# Mutating a nanobody against a PemK/MazF family toxin

The target was a type II toxin-antitoxin system PemK/MazF family toxin from Chloroflexota.

Target sequence: MPSSRGDVILVPFPFSDLSATKVRPAVVISSAEYGAALPDLLLAAITSRVNRPGPFDLQLEDWLAAGLLFPSALKPVIATIDPARVVHTIGRLSERDLAAVDSILRRALDL

Starting nanobody, numbered sequentially along the chain: QVQLQESGGGLVQAGGSLKLSCTASGLISSLEGMGWFRQIARKKREFVASITTSDGYTNYLDSVKGRFIISRDDAKNTLYLQMNSLKPEDTAVYYCAAQAELIPYFHERLFDYWGQGTQVTVSS

Here is the predicted structure of the unmutated complex.
Amino acid sequence: MPSSRGDVILVPFPFSDLSATKVRPAVVISSAEYGAALPDLLLAAITSRVNRPGPFDLQLEDWLAAGLLFPSALKPVIATIDPARVVHTIGRLSERDLAAVDSILRRALDL
Amino acid sequence: QVQLQESGGGLVQAGGSLKLSCTASGLISSLEGMGWFRQIARKKREFVASITTSDGYTNYLDSVKGRFIISRDDAKNTLYLQMNSLKPEDTAVYYCAAQAELIPYFHERLFDYWGQGTQVTVSS
């Protein structure tokens, strides 16, 4: 099954510190329209560092239902990834968490 | 910059117990999670147990829950796996692993540091 917006996936996330060989969880944020036009996924990173949240980190309400094992947050760290690099599908965000993702991304991108 | 060394493996009869140890050295204050994986011959490494360094939160593979106990001794920088009620299907090479950043999923690619492994063989 191809990855779609709201899926939680395990992927080699390309952080600026060149740790591209390290995989981590991420949320697919690209739209169906984007995926129809382009081969890549747009992703936002997930972190378990919820004790010292950044100003645009979004703490997930339903992280357990999404397949995550600890309290988790979405970071406003966005990357483009070839779908062939997806290691594993963990689960999906709940509707309310995905709506919250929409809101935080609009703020981060001034939309 | 973290080195992990396992010990305590060996041969044990079904129903018996073993305690594995993993001594950590190097930049160990940066570790946020530690755990045990095992590899049955020619299969992928599978998660067995983990513990967080900050609050001691533990997770276990369902098939070992209630039989295996993970713990840490911070003074000795040592991670333990007490394995009770051992079964032949527990036969594997057991690896100690550690994470610099705690990641809320258990996959071998999410662990930064690995020991060399210790063989556990459970005879019927």

All structures and binding outcomes described here were predicted by computer, and none was measured.

## CDR1 and CDR3

The first trial, E32Y+I103L, left predicted affinity essentially unchanged. The starting nanobody could not be placed on the target with confidence, so there were no earlier contacts for comparison. In the variant, Tyr32 in CDR1 made no consistent contact, while Leu103 in CDR3 only grazed the target's Lys22 to Pro25, Ser48 and Phe70. The starting sequence remained the parent, the best design so far and the basis for the next trial.

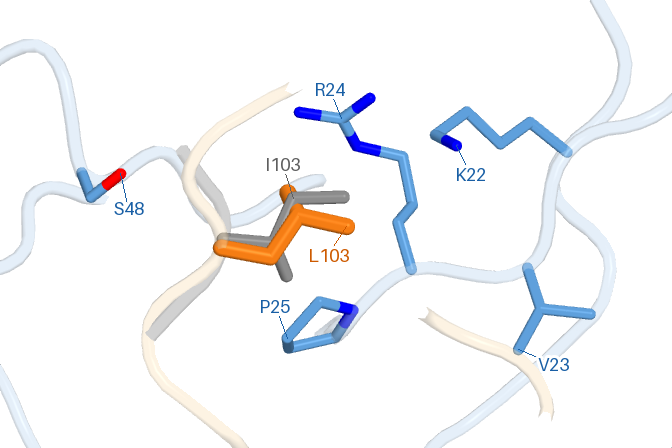
I103L beside target residues Lys22 to Pro25 and Ser48, with the old side chain in gray, the new one in orange and the target in blue. The close-ups each come from a single predicted structure, whose polar contacts are dashed; the text goes by what most predictions agree on, which may be fewer bonds.

F106V, also in CDR3, was predicted to boost binding and became the parent. The nanobody now had a defined binding mode, with Val106 resting against the target's Leu69. A compact, branched side chain may have fitted this hydrophobic spot more easily than a large ring, although the ring's own contacts were unknown.

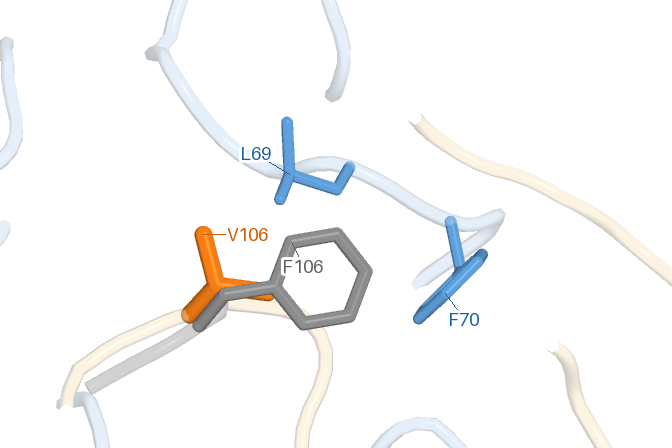
F106V with the target's Leu69 and Phe70.

## CDR2 and the target's Phe70

Y57E was predicted to be harmless but brought no gain, and the parent was kept. Tyr57 had lain against the target's Phe70, whereas glutamate found no lasting partner. The binder's Tyr105 also lost its contact with target Leu10. Neither contact appeared essential in this design.

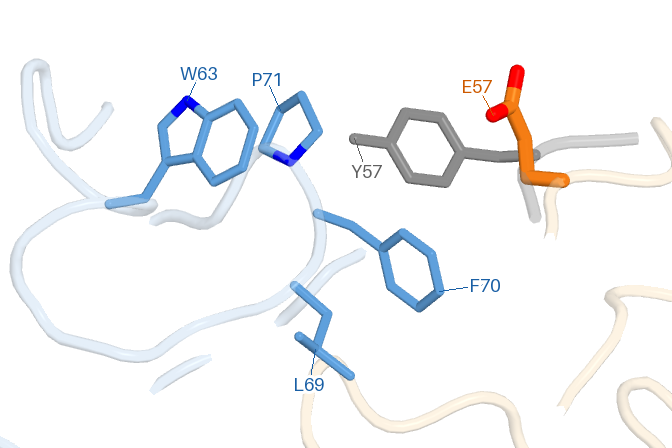
Y57E with the target's Trp63, Leu69, Phe70 and Pro71.

With Y57R, predicted affinity increased, and the mutation was carried forward. Arginine packed against the target's Phe70, as tyrosine had. Its long chain and flat, positively charged tip can both lie well on an aromatic ring, which may have favored it, but no new contact accounted for the gain.

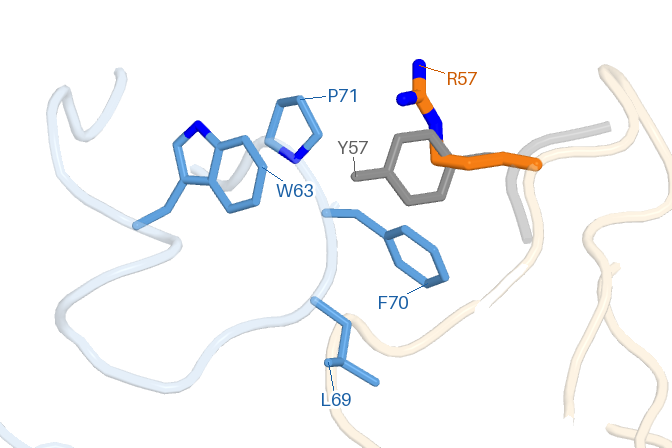
Y57R with the target's Trp63, Leu69, Phe70 and Pro71.

## Along the CDR3 loop

P104I was predicted to diminish binding sharply and was discarded. Pro104 had nestled among the target's Pro25, Ser48 and Phe70, forming a main-chain hydrogen bond with the backbone of target Leu69. With isoleucine, the complex could no longer be modelled reliably. Where two backbones approach so closely, there was probably little room for a bulky, branched side chain.

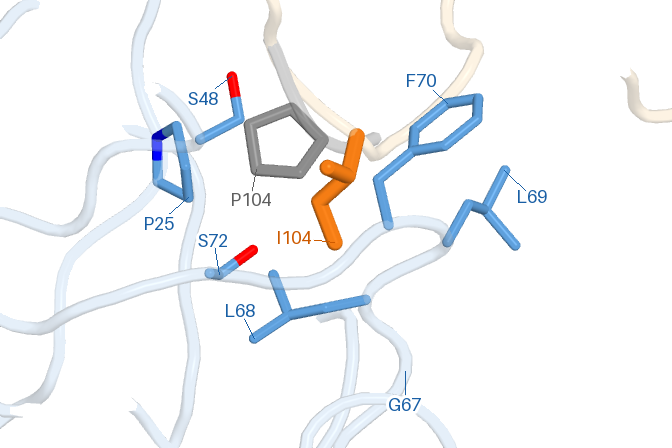
P104I among the target's Pro25, Ser48, Leu69 and Phe70.

Predicted affinity was lower with R109G, so arginine stayed. Arg109 had packed against the target's Val23 and Val87, both on strands, and the glycine variant had no dependable binding mode. Because both partners were nonpolar, arginine's hydrocarbon portion was probably the useful part. Glycine removed it and may also have loosened the loop.

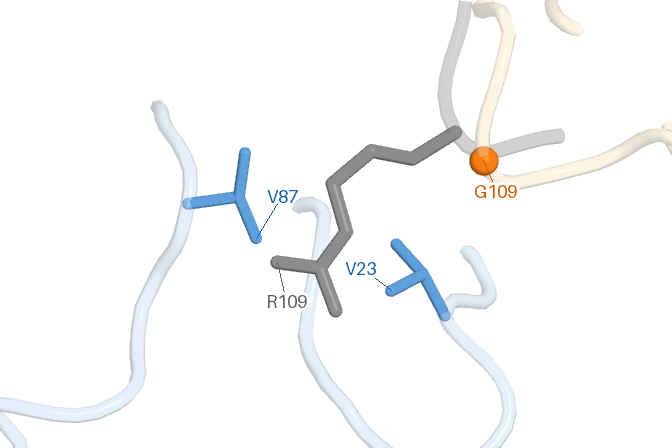
R109G with the target's Val23 and Val87.

The pair E101W+P104M was predicted to be very harmful and was not retained. In the parent, Glu101 formed a salt bridge with the target's Arg24, and Pro104 sat against the target's backbone at Leu69. The variant's position on the target became uncertain. Tryptophan could not supply the negative charge, and methionine plausibly crowded the same space as isoleucine had, but the two effects could not be separated.

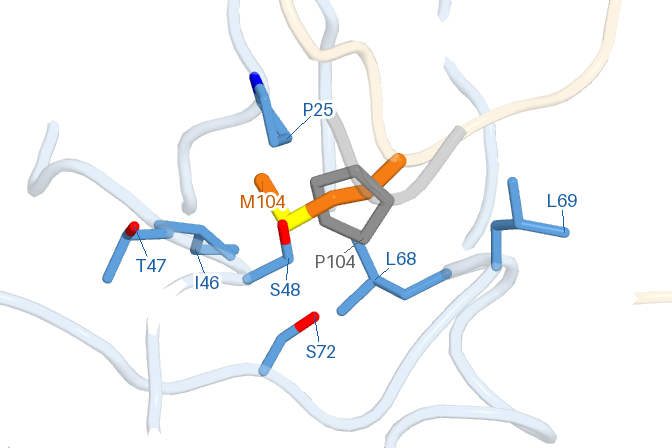
P104M among the target's Pro25, Ser48, Leu68 and Leu69.

## CDR2 and CDR3 around Ser48 and Phe70

T52F+P104G was predicted to be helpful and gave a new parent. Thr52 in CDR2 had only brushed the target's Phe70, whereas Phe52 packed against it. Gly104 gave up proline's packing but kept the backbone bond to target Leu69 and added a main-chain hydrogen bond to target Ser48. Unlike proline, glycine has a backbone NH to donate, and it takes up almost no space.

Nearby contacts shifted as well. The binder's Leu102 exchanged its own hydrogen bond to Ser48 for packing, and its Asp55 settled against Phe70 as Arg57 drew back. The salt bridge from binder Glu32 to target Arg49 disappeared. Either mutation, or both, could have produced the gain.

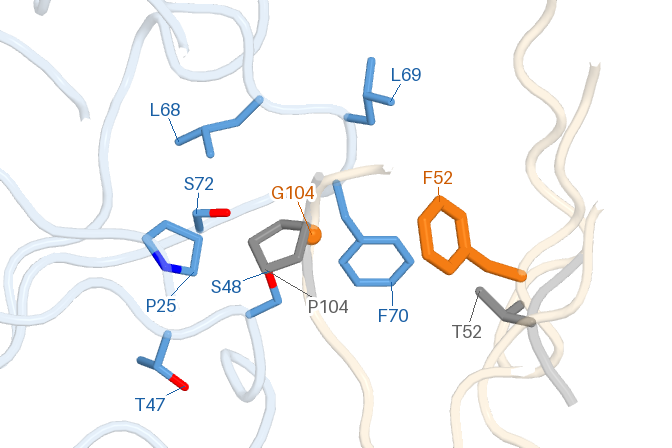
P104G and T52F with the target's Pro25, Ser48, Leu69 and Phe70.

## CDR1, CDR3 and the target's strands

I28T+R109V made no appreciable difference to predicted affinity, and the parent stood. Position 28 in CDR1 had no stable contact as either residue. Val109 covered the target's Val23 and Val87 just as arginine had, supporting the idea that this site needed nonpolar surface more than positive charge.

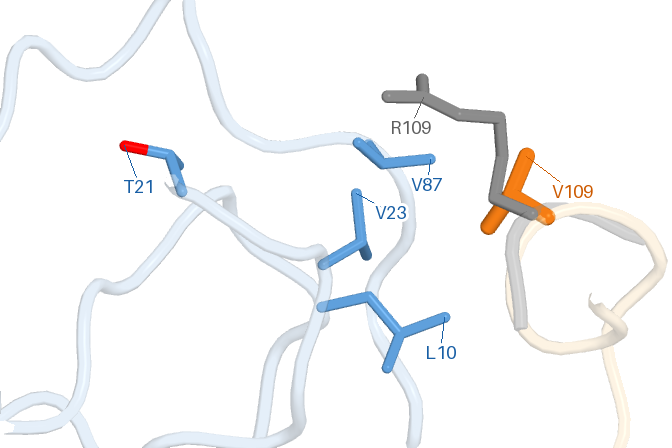
R109V with the target's Leu10, Thr21, Val23 and Val87.

With Y105F+R109N, predicted affinity decreased, and the pair was dropped. Tyr105 had packed against the target's Gly67, Leu69, His88 and Ile90 and was hydrogen-bonded to His88. Phenylalanine kept the packing and reached target Leu10, but lost the hydrogen bond. Asn109, short and polar, scarcely reached the two target valines. This trial alone could not show which loss mattered more.

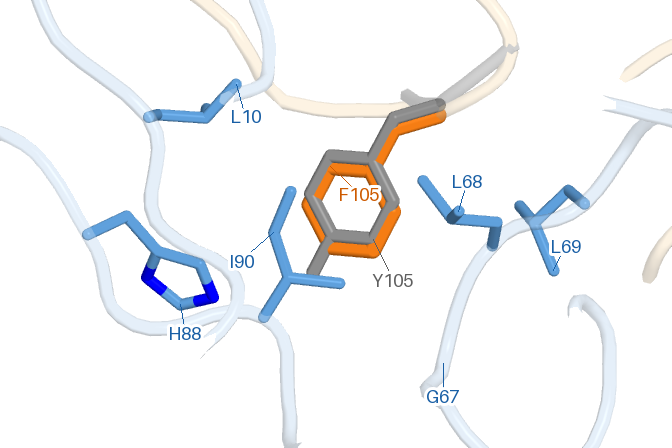
Y105F among the target's Leu10, Gly67, Leu69, His88 and Ile90.

## CDR2 at the Leu69 to Pro71 loop

F52M+R57F gave a much lower predicted affinity and was set aside. In the parent, Phe52 packed against the target's Phe70, while Arg57 lightly touched its Trp63, Leu69, Phe70 and Pro71. The variant yielded no trustworthy placement. Flexible methionine may have been a poor substitute for the ring at 52, and a ring at 57 evidently did not rescue it, though it may have contributed to the loss.

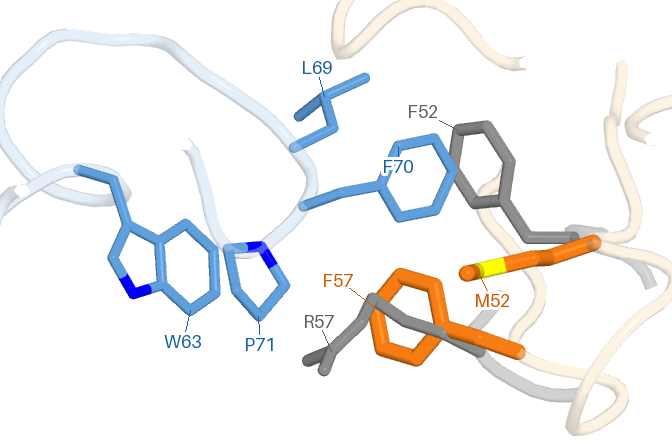
R57F and F52M with the target's Trp63, Leu69, Phe70 and Pro71.

D55Y was predicted to diminish binding, so aspartate was retained. Asp55 had contacted the target's Phe70. Tyrosine reached both Phe70 and Pro71, and the binder's Arg57 gained a hydrogen bond to the backbone of target Leu69. These added contacts did not explain the decline; aspartate may simply have suited the CDR2 turn better.

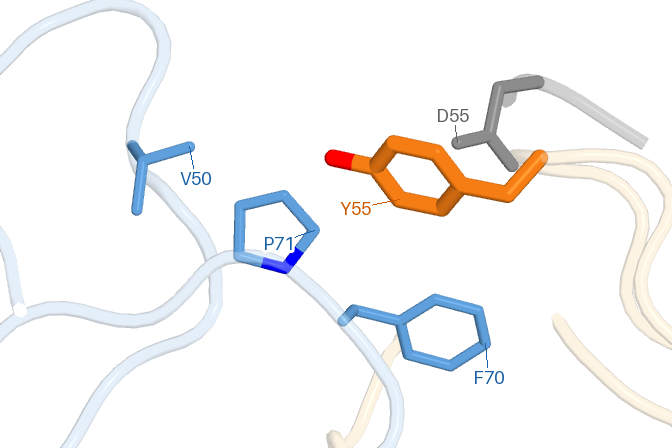
D55Y with the target's Val50, Phe70 and Pro71.

## The Lys22 edge and the Phe70 ring

A100L in CDR3 was predicted to be strongly harmful and was not carried forward. Ala100 had made no regular contact, and leucine only skimmed the target's Lys22. Elsewhere, binder Asp55 lost target Phe70 and binder Asn59 lost target Leu69, while the Glu32–Arg49 salt bridge and the packing of Arg57 on Phe70 returned. These distant changes suggested that the added bulk disturbed how the loops sat on the target.

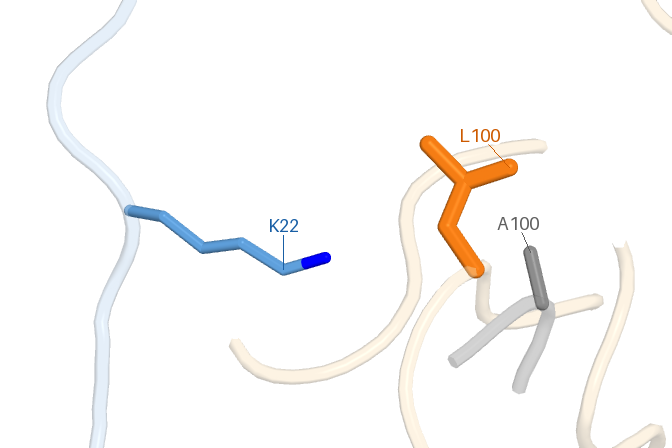
A100L beside the target's Lys22.

Predicted affinity decreased steeply with F52V, and phenylalanine was kept. Valine still touched the target's Phe70, but the binder's Asp55, Leu102 and His107 lost their packing against target Phe70, Ser48 and His88, respectively. Contacts from binder Glu32 and Glu101 to target Arg49 appeared but did not compensate. This single mutation showed that position 52 mattered in this parent, perhaps because the larger ring held the whole nanobody in register.

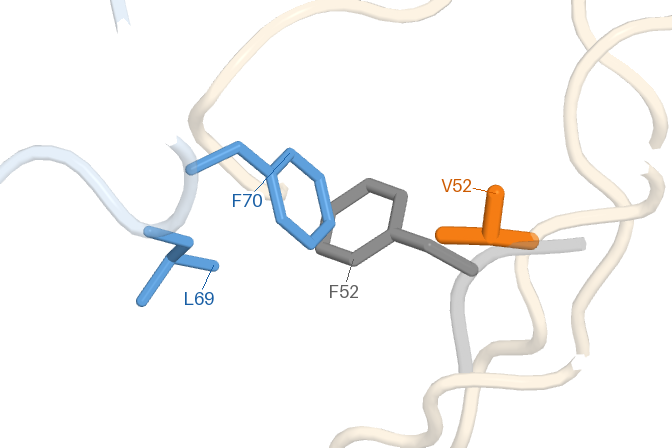
F52V with the target's Leu69 and Phe70.

## The middle of CDR3 and its neighbors

G104I+Y105F was predicted to diminish binding greatly, leaving the parent in place. Gly104 had been hydrogen-bonded to the target's Ser48 and Leu69, and Tyr105 to its His88, but the variant could not be positioned with any certainty. Crowding at 104 was the likelier cause, since isoleucine there had already been damaging alone, whereas the earlier Phe105 variant had kept its packing.

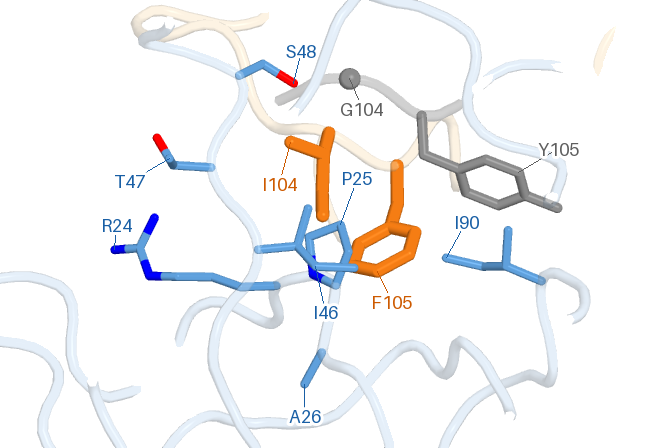
G104I and Y105F, with the variant laid onto the parent's pose, near the target's Arg24, Pro25, Ser48 and Ile90.

I103L, now tested alone, was predicted to be neutral and was not adopted. Ile103 had packed against the target's Pro25, while leucine leaned instead on its Lys22. Lysine's hydrocarbon stem can also serve as a packing surface, so the two isomers seemed to trade one modest contact for another.

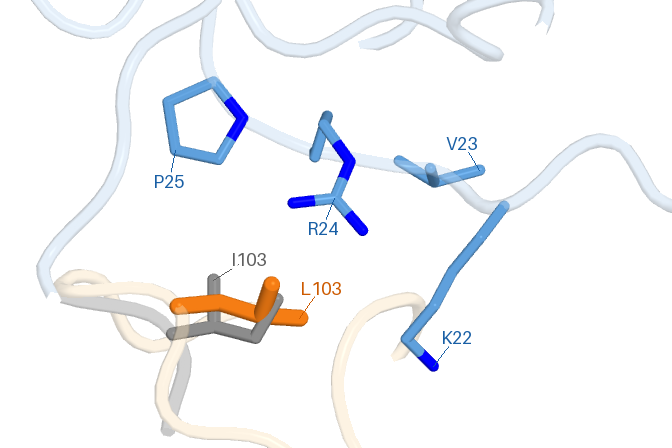
I103L with the target's Lys22, Val23, Arg24 and Pro25.

Predicted affinity held steady with S54A+Y105F, and the parent was unchanged. Ala54 in CDR2 packed against the target's Phe70, which serine had hardly reached. Phe105 retained all of tyrosine's packing without the hydrogen bond to target His88. Unless alanine offset a loss, that bond was dispensable, which pointed to Asn109 as the more probable source of the decline with Y105F+R109N.

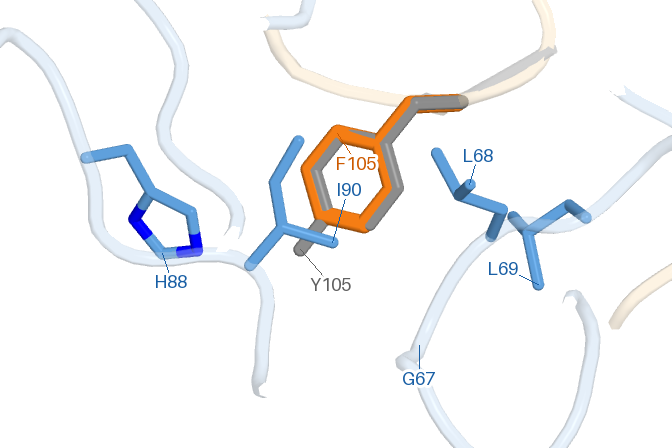
Y105F with the target's Gly67, Leu69, His88 and Ile90.

## CDR1 and the target's Val23

G33N+R109V was predicted to boost binding, and both mutations were kept. Position 33 in CDR1 made no persistent contact as glycine or asparagine. Val109 packed against the target's Val23 but lost arginine's contact with Val87, so the contacts offered no explanation for the gain. R109V had been neutral alongside I28T, hinting that Asn33 helped indirectly, perhaps by steadying the loops, but it was never tested alone.

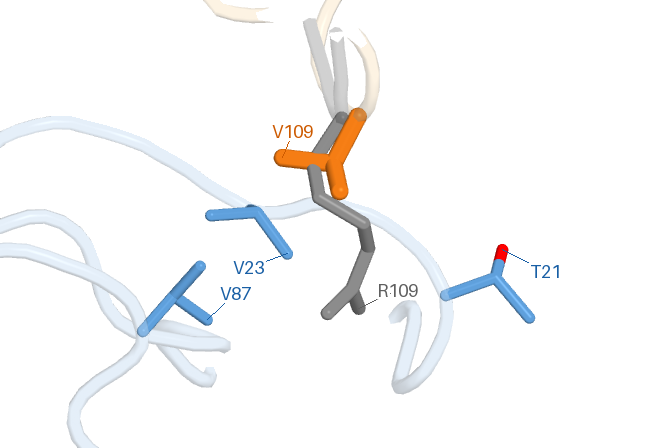
R109V with the target's Thr21, Val23 and Val87.

## The resulting interface

The best design carried G33N+T52F+Y57R+P104G+F106V+R109V. Its predicted affinity was far higher than that of the starting nanobody, although its modelled interface was only moderately confident.

Final sequence: QVQLQESGGGLVQAGGSLKLSCTASGLISSLENMGWFRQIARKKREFVASIFTSDGRTNYLDSVKGRFIISRDDAKNTLYLQMNSLKPEDTAVYYCAAQAELIGYVHEVLFDYWGQGTQVTVSS

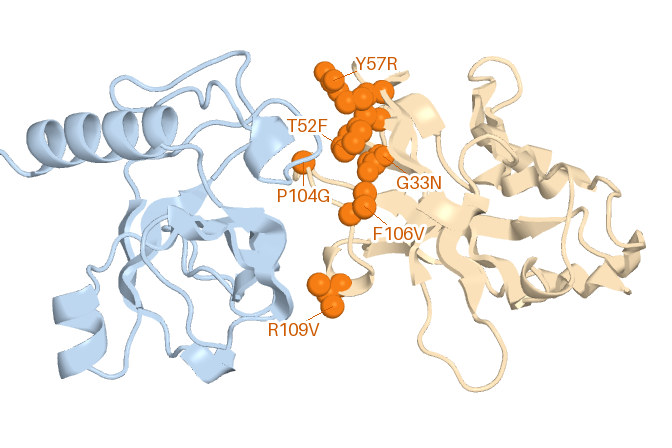
The whole final complex, with the target in pale blue, the binder in pale orange and the side chains that differ from the start as orange spheres.

The predictions favored a binder that gripped the target's Leu69 and Phe70 from both CDR2 and CDR3. Phe70 was met by the binder's Phe52, Asp55 and Leu102, and Leu69 by its Asn59, Tyr105 and Val106. An aromatic ring was preferred at 52 and a compact hydrophobic side chain at 106. Arginine was favored at 57, although it made no firm contact in the final model. Position 104 needed to stay small, as glycine or proline, so that its backbone could hydrogen-bond to that of Leu69.

On the target's strands, the models favored nonpolar cover. The binder's Tyr105 lay against Leu10, His88 and Ile90, where its ring seemed more important than its hydroxyl. Its His107 and Leu110 also packed on Leu10, and its Val109 and Leu110 covered Val23. Either isoleucine or leucine served at 103. The binder's Glu101 formed salt bridges with target Lys22 and Arg24, suggesting a need for an acidic residue there, though it was never mutated alone.

The predictions argued against added bulk at binder positions 100 and 104, valine in place of the ring at 52, tyrosine at 55, and glycine or probably asparagine at 109. Extra contacts alone did not ensure higher predicted affinity, and the favored side chains appeared to be those that let both loops sit against the target together.